Biochemist: Which surface of the target does this minibinder cover?

Structural biologist: The target is a TraR/DksA family transcriptional regulator from Bacteroidota. The binder covers its N-terminal tail, a charged face of its first helix, and a largely hydrophobic patch near the C-terminus. The structures and binding outcomes are all computational estimates, with nothing measured.

Biochemist: The target sequence is MPELNKPEIRQKIKSEIQKTEKLISEYIELTQPIEPENAIGRISRMDAINNKSVTEAALRKAREKLDKLKFALSKIDEENFGICIQCKAPIPIGRLLIMPQSQTCVKCSC

The starting binder is SLSRRLTREQARGLIRIFERAKDRVSARDRRSAERLIRFLRRNPTITLARFLEALSSNDGFESIMNRANASEGELDRMLDELVEADRAQ

Computed backbone of the complex, before any changes:
Amino acid sequence: MPELNKPEIRQKIKSEIQKTEKLISEYIELTQPIEPENAIGRISRMDAINNKSVTEAALRKAREKLDKLKFALSKIDEENFGICIQCKAPIPIGRLLIMPQSQTCVKCSC
Amino acid sequence: SLSRRLTREQARGLIRIFERAKDRVSARDRRSAERLIRFLRRNPTITLARFLEALSSNDGFESIMNRANASEGELDRMLDELVEADRAQ
């Protein structure tokens, strides 16, 4: 297992925060009210209604991810960063590189 | 950083891992896993950085990660090996 590189993980967290904030802004715009006079596009309006429901679920997940990322950033300098909160084993570095918000190892995440 | 390209063998190994994982996730996340598999098939020699970005941007990402690791942490081990190989250059 490669060594934990905190500067690398911090940069990944910051990058993920920026991307997640942008995604949240886009999802908010996509959930704007649908104008009722668009009757010609009935299939398009039905698709827009279905997409709104899906987008609102994605928005909730994105906000949850953002909260976890901000929490991870606040903890990055602590000695126990990268340690599973449940079993206390090190979280694999590849996992932290792509999910730096992770608080549990794979066994405890299941 | 993370600029080394996947070999075709590494891409095939990742695809096999994700193929097994997709049968163990919800129907929604199965479609997300299938998109990731198609991406790797079309781009077998992308950089590790681009692959990690594709994986982390996938909307089924956490579920796929968990199921791809259910058998002895296979995906986590392969990712660690890819990171080690990239750093050794």

What happens when binder leucine 2 goes to phenylalanine?

Structural biologist: Leu2 sits in a loop, with no steady hold on the target. Predicted affinity rises with the mutation. Phe2 packs against target Glu8 and Leu97, so the larger ring probably bridges a gap. This mutant becomes the parent, the design that further mutations build on.

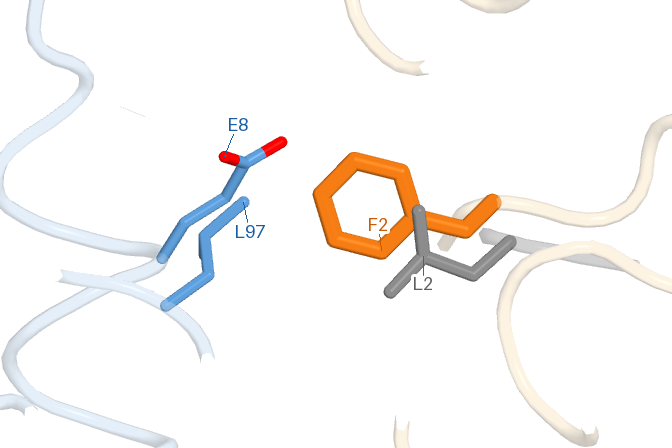
Leucine 2 to phenylalanine near Glu8 and Leu97, with the old side chain gray, the new one orange and target residues blue. In every panel, a dashed line is a polar contact in that particular model; the text goes by what most predictions agree on, which may be fewer bonds.

Biochemist: And aspartate 80 to arginine?

Structural biologist: Asp80, in the binder's fifth helix, lies against target Pro2 and Pro92 and hydrogen-bonds to the backbone of Ile93 and Gly94. Predicted binding is far weaker. Arg80 only rests on Ile93, and binder Asp76 loses its salt bridge to target Arg95. A long cation seems ill suited to backbone that welcomes a carboxylate.

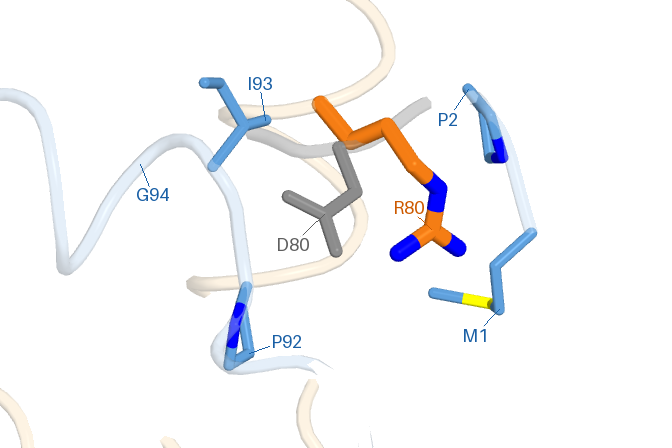
Aspartate 80 to arginine, with target Pro2, Pro92, Ile93 and Gly94.

Biochemist: What about aspartate 80 to asparagine?

Structural biologist: Starting from those same backbone bonds, this mutant comes out far behind in the prediction. Asn80 keeps only the Pro2 contact. Its shape is nearly the same, which suggests that the charge matters.

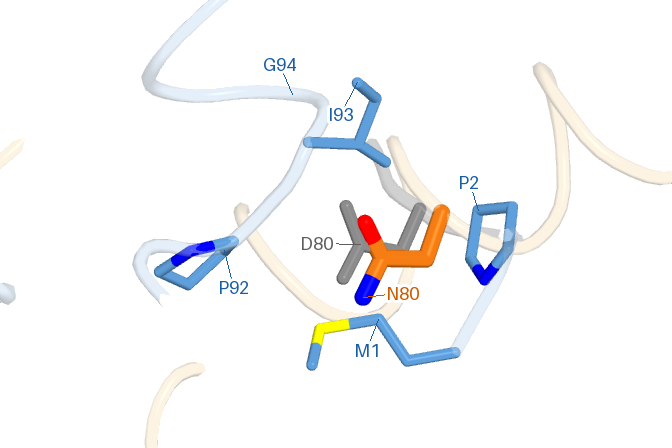
Aspartate 80 to asparagine, with target Pro2, Ile93 and Gly94.

Biochemist: Aspartate 80 to proline?

Structural biologist: Replacing that hydrogen-bonding residue is computed to be highly unfavorable. No reliable bound arrangement emerges. Proline lacks the carboxylate and may also distort the helix.

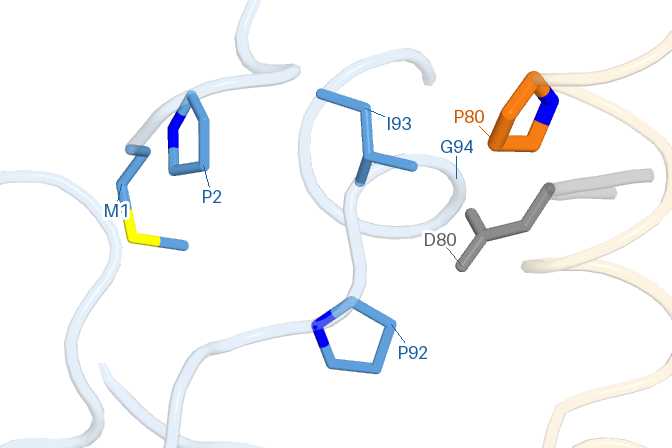
Aspartate 80 to proline, with target Pro2, Ile93 and Gly94.

Biochemist: Back in the loop, how does phenylalanine 2 to methionine fare?

Structural biologist: The parent's ring touches target Glu8 and Leu97. With methionine, predicted affinity falls. Met2 reaches Leu97 but not Glu8, so a flexible chain may fit less well than a flat ring. Phe2 stays.

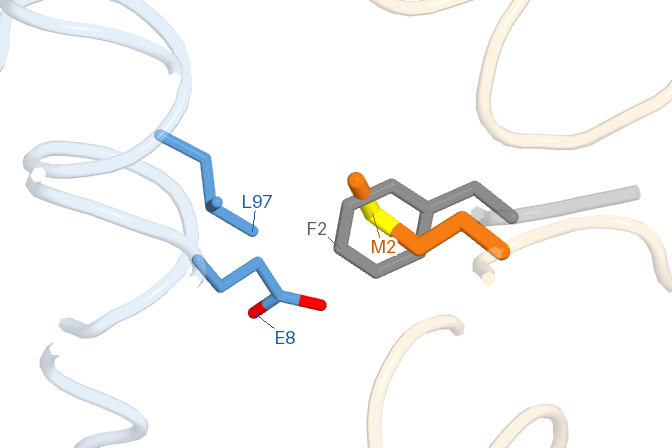
Phenylalanine 2 to methionine, with target Glu8 and Leu97.

Biochemist: And aspartate 80 to glutamate?

Structural biologist: Asp80 holds the Ile93 and Gly94 backbone, and lengthening it is predicted to destabilize the complex greatly. Glu80 touches only Pro2, and the bridge from binder Asp76 to Arg95 goes too. Charge alone appears insufficient, since the extra methylene probably misplaces the carboxylate.

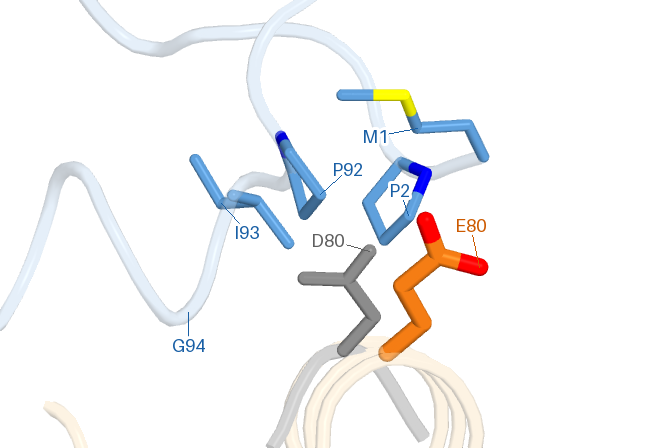
Aspartate 80 to glutamate, with target Pro2, Ile93 and Gly94.

Biochemist: Aspartate 80 to valine?

Structural biologist: Besides its hydrogen bonds, Asp80 packs against the target's prolines. Predicted affinity falls steeply with valine, and the binder's placement becomes uncertain. A nonpolar side chain would leave that backbone without a partner.

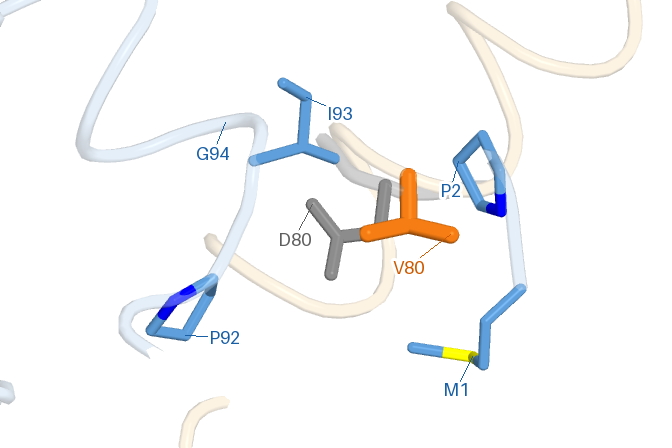
Aspartate 80 to valine, with target Pro2, Pro92 and Gly94.

Biochemist: Aspartate 80 to phenylalanine?

Structural biologist: This puts a ring where the aspartate meets Pro2, Pro92 and the backbone. Predicted binding is much weaker, again without a trustworthy pose. The site presumably wants something small and charged. The parent keeps Asp80.

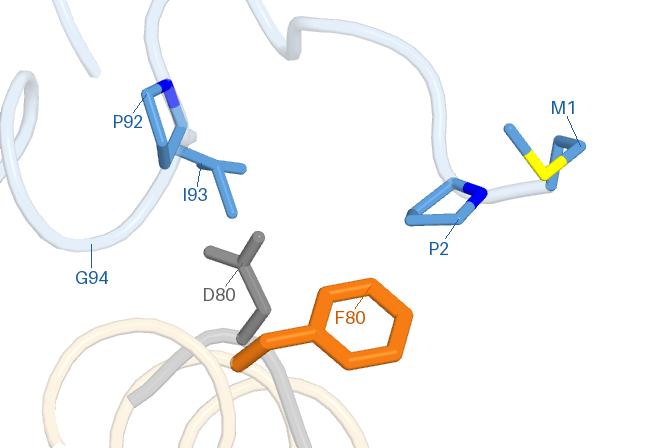
Aspartate 80 to phenylalanine, with target Pro2, Pro92 and Gly94.

Biochemist: One helical turn away, what about aspartate 76 to glycine?

Structural biologist: Asp76 packs against target Pro92 and Arg95 and forms a salt bridge with the arginine. The mutation is computed to be very unfavorable, and no dependable complex results. This parent probably relies on Asp76 to balance Arg95, so the aspartate stays.

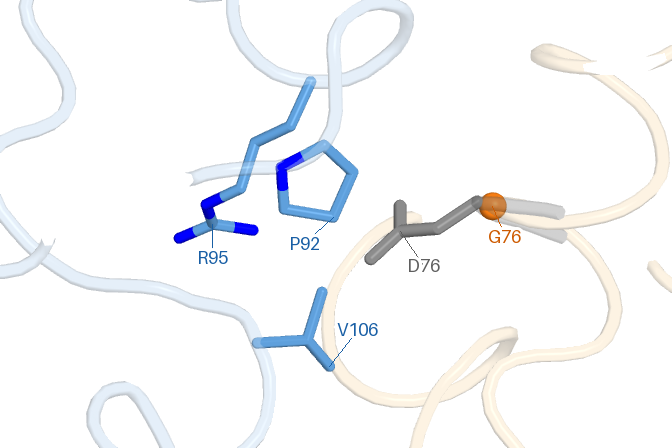
Aspartate 76 to glycine, with target Pro92 and Arg95.

Biochemist: Serine 56 to alanine?

Structural biologist: Ser56, in the binder's third helix, sits against target Ile98. The mutant comes out behind in the prediction and is dropped. Ala56 only grazes Ile98, so the hydroxyl may help fill this edge of the patch.

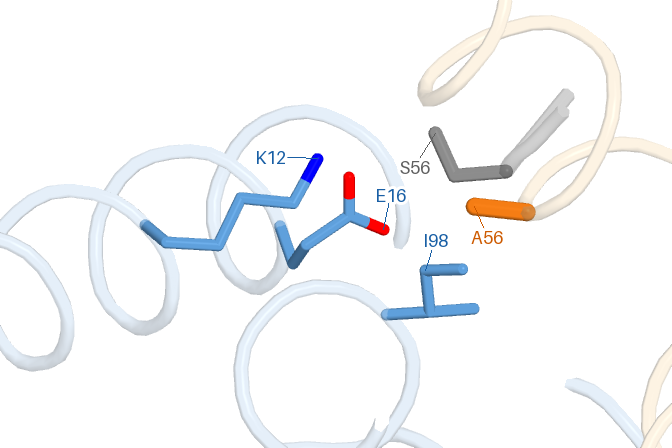
Serine 56 to alanine, with target Lys12, Glu16 and Ile98.

Biochemist: Methionine 65 to leucine?

Structural biologist: Met65, in the fourth helix, packs against target Arg95, Ile98 and Met99, and its backbone hydrogen-bonds to Arg95. Predicted affinity falls, so the parent is unchanged. Leu65 loses Ile98 and the hydrogen bond, perhaps because a shorter, branched chain fits poorly beside the arginine.

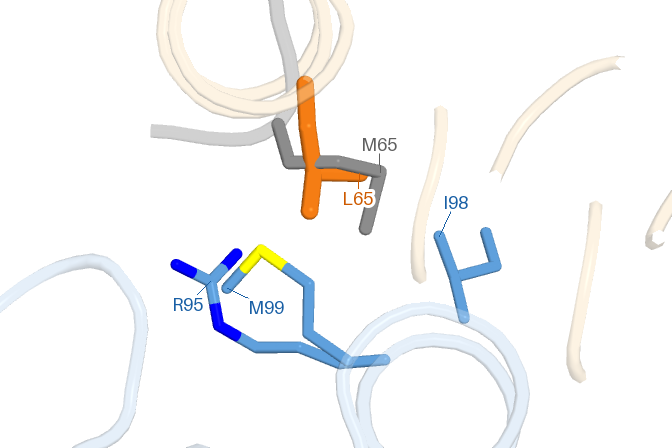
Methionine 65 to leucine, with target Arg95, Ile98 and Met99.

Biochemist: Serine 57 to aspartate?

Structural biologist: Ser57, in the third helix, has no lasting target contact. The mutation is predicted to stabilize the complex, and it is carried forward. Asp57 forms a salt bridge with target Lys19, which seems to outweigh the like charge of nearby Glu16. Other shifts may contribute: binder Ser56 now hydrogen-bonds to the Ile98 backbone, and binder Glu62 pairs with Arg95.

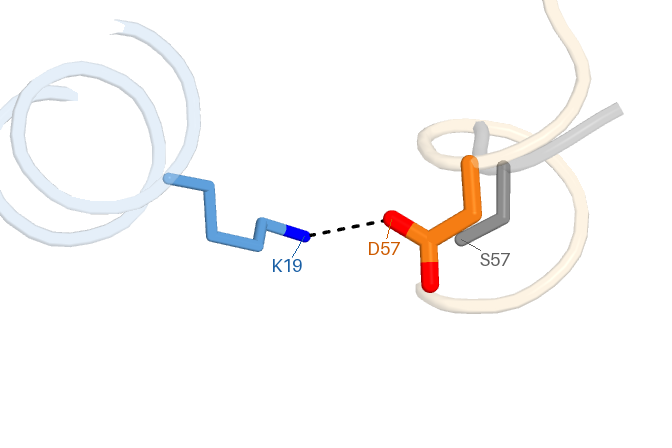
Serine 57 to aspartate, with target Lys19.

Biochemist: Glutamate 53 to glutamine?

Structural biologist: Binder Glu53 also forms a salt bridge with Lys19. Predicted binding is far weaker, and the parent keeps the glutamate. Gln53 merely brushes target Lys12, while binder Leu52 and Ser56 lose their holds on Leu97 and the Ile98 backbone. The charge probably helps seat the whole third helix.

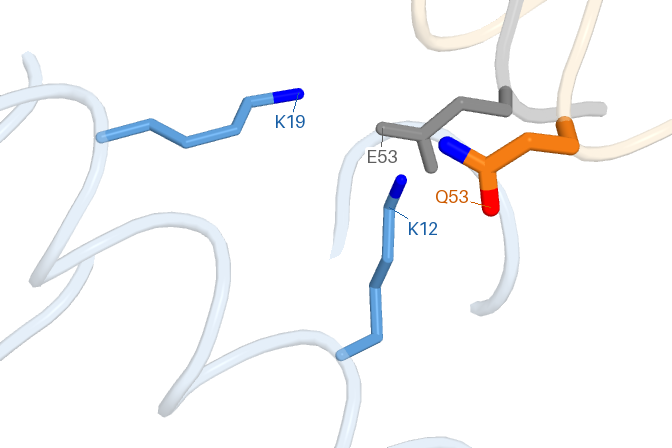
Glutamate 53 to glutamine, with target Lys12 and Lys19.

Biochemist: Phenylalanine 2 to histidine?

Structural biologist: Phe2 still rests on target Glu8 and Leu97. Predicted affinity is about the same, although His2 makes no consistent contact. Gains elsewhere, such as binder Asp76 pairing with Arg95, might compensate, but the contacts don't really explain it. Phe2 is retained.

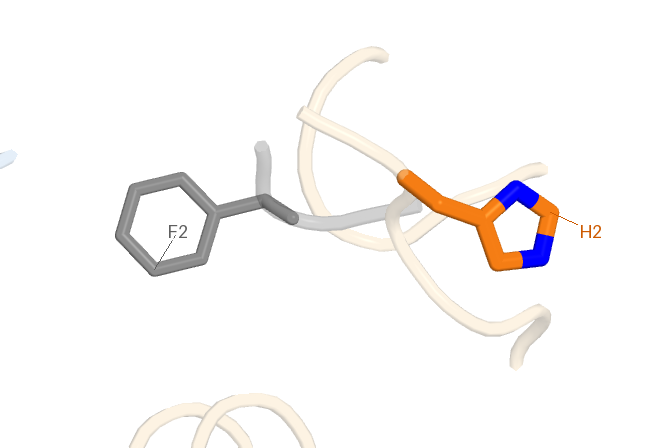
Phenylalanine 2 to histidine, with the old binder laid onto the new pose and no target residue close enough to draw.

Biochemist: Methionine 65 to glutamate?

Structural biologist: In the current parent, Met65 packs only against target Arg95. This mutant comes out ahead in the prediction and becomes the parent. Glu65 keeps that packing, reaches Val106 and adds a salt bridge to Arg95. It likely suits the site by combining an unbranched stem with a complementary charge, which leucine cannot do.

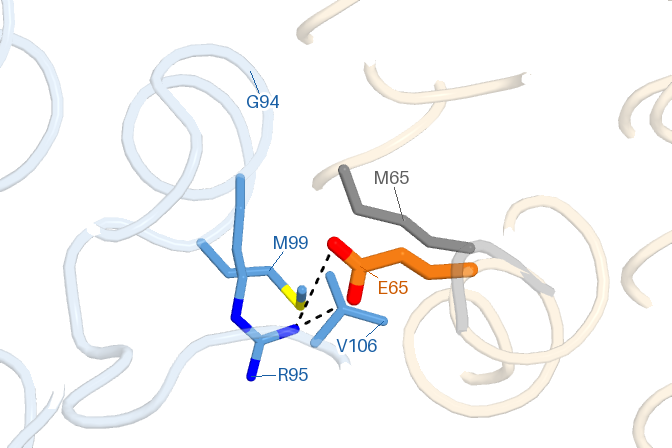
Methionine 65 to glutamate, with target Arg95, Met99 and Val106.

Biochemist: Aspartate 57 to asparagine?

Structural biologist: Asp57 pairs with target Lys19 but lies near Glu16. Predicted binding is essentially unchanged, so Asp57 stays. Asn57 hydrogen-bonds to Lys19, and relief from repulsion by Glu16 may offset the lost salt bridge. Reaching the lysine seems to matter more here than charge.

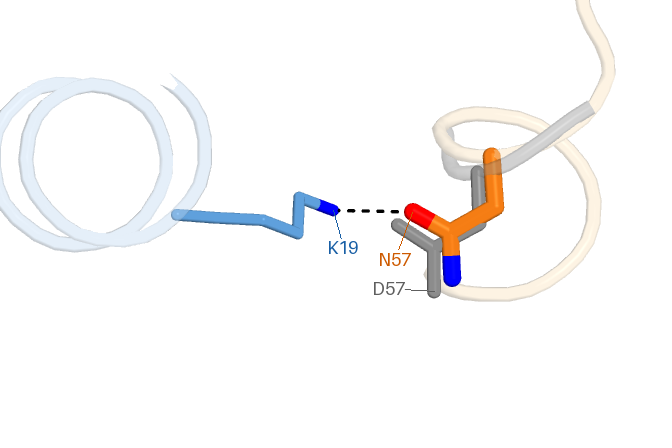
Aspartate 57 to asparagine, with target Lys19.

Biochemist: Arginine 87 to tyrosine?

Structural biologist: Arg87, in the fifth helix, hydrogen-bonds to the backbone of target Glu3 and forms a salt bridge with Glu8. The mutation is computed to be unfavorable and is not kept. Tyr87 packs against Pro2 and Glu8 and hydrogen-bonds to Glu8, but that apparently cannot replace the charge pair and the backbone bond.

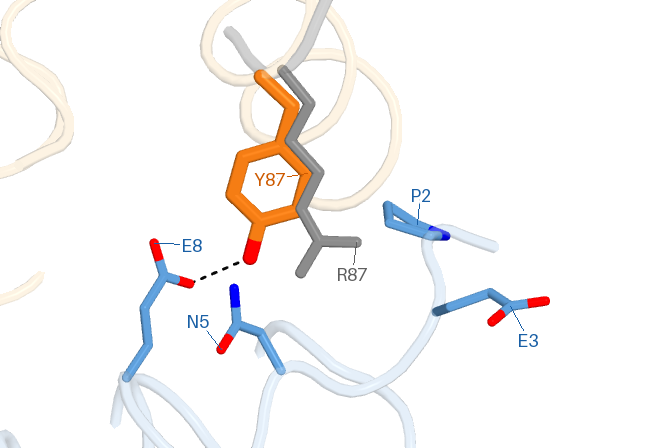
Arginine 87 to tyrosine, with target Pro2, Glu3 and Glu8.

Biochemist: What does aspartate 76 to glycine do in this parent?

Structural biologist: Here Asp76 touches only target Pro92. Predicted affinity hardly moves, and the parent stands. Gly76 has no steady contact, but binder Glu62 and Glu65 pair with Arg95 in this parent, which probably makes the aspartate dispensable. The cost of a mutation can depend on the residues around it.

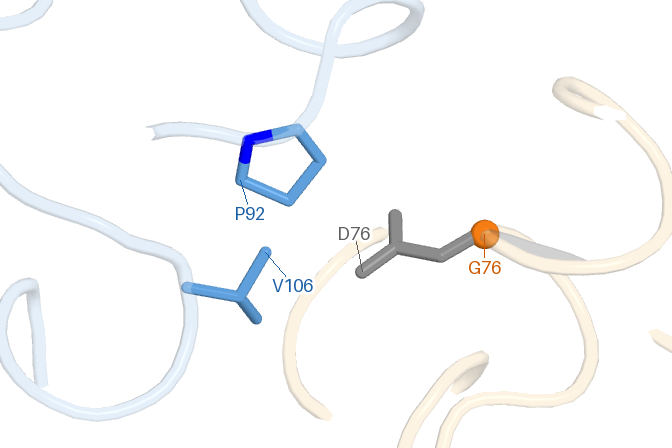
Aspartate 76 to glycine, with target Pro92 and Val106.

Biochemist: Which design is best overall?

Structural biologist: The one combining leucine 2 to phenylalanine, serine 57 to aspartate and methionine 65 to glutamate. Its predicted binding is far stronger than the starting binder's, and its interface is modelled with confidence.

Its sequence is SFSRRLTREQARGLIRIFERAKDRVSARDRRSAERLIRFLRRNPTITLARFLEALSDNDGFESIENRANASEGELDRMLDELVEADRAQ

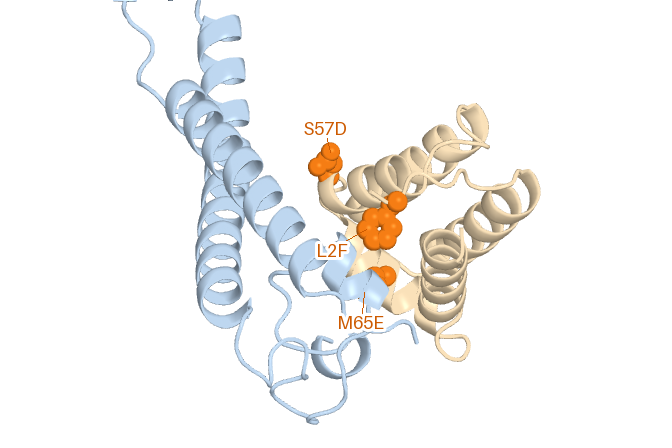
The final complex, with the target pale blue, the binder pale orange and the side chains that differ from the start as orange spheres.

Biochemist: So what does this target want from a binder?

Structural biologist: The predictions favor a hydrophobic center ringed by matched charges. Binder Leu52, Leu55 and Phe61 cover the patch formed by target Leu97, Ile98 and Met99, though none of them is varied here. Ser56 sits at its edge, and a ring at position 2 does better than leucine or methionine.

Target Lys19 is best served by Glu53 together with aspartate or asparagine at 57. Arg95 favors an acidic partner, whether Asp76 or Glu62 and Glu65, while Glu8 prefers binder Arg87 to tyrosine. Position 80 favors aspartate over every replacement tried, although its backbone hydrogen bonds do not appear in the final model.

The changes to avoid are replacing Asp80, neutralizing Glu53, trimming Ser56, putting leucine at 65, and removing Asp76 before Arg95 has another acidic partner.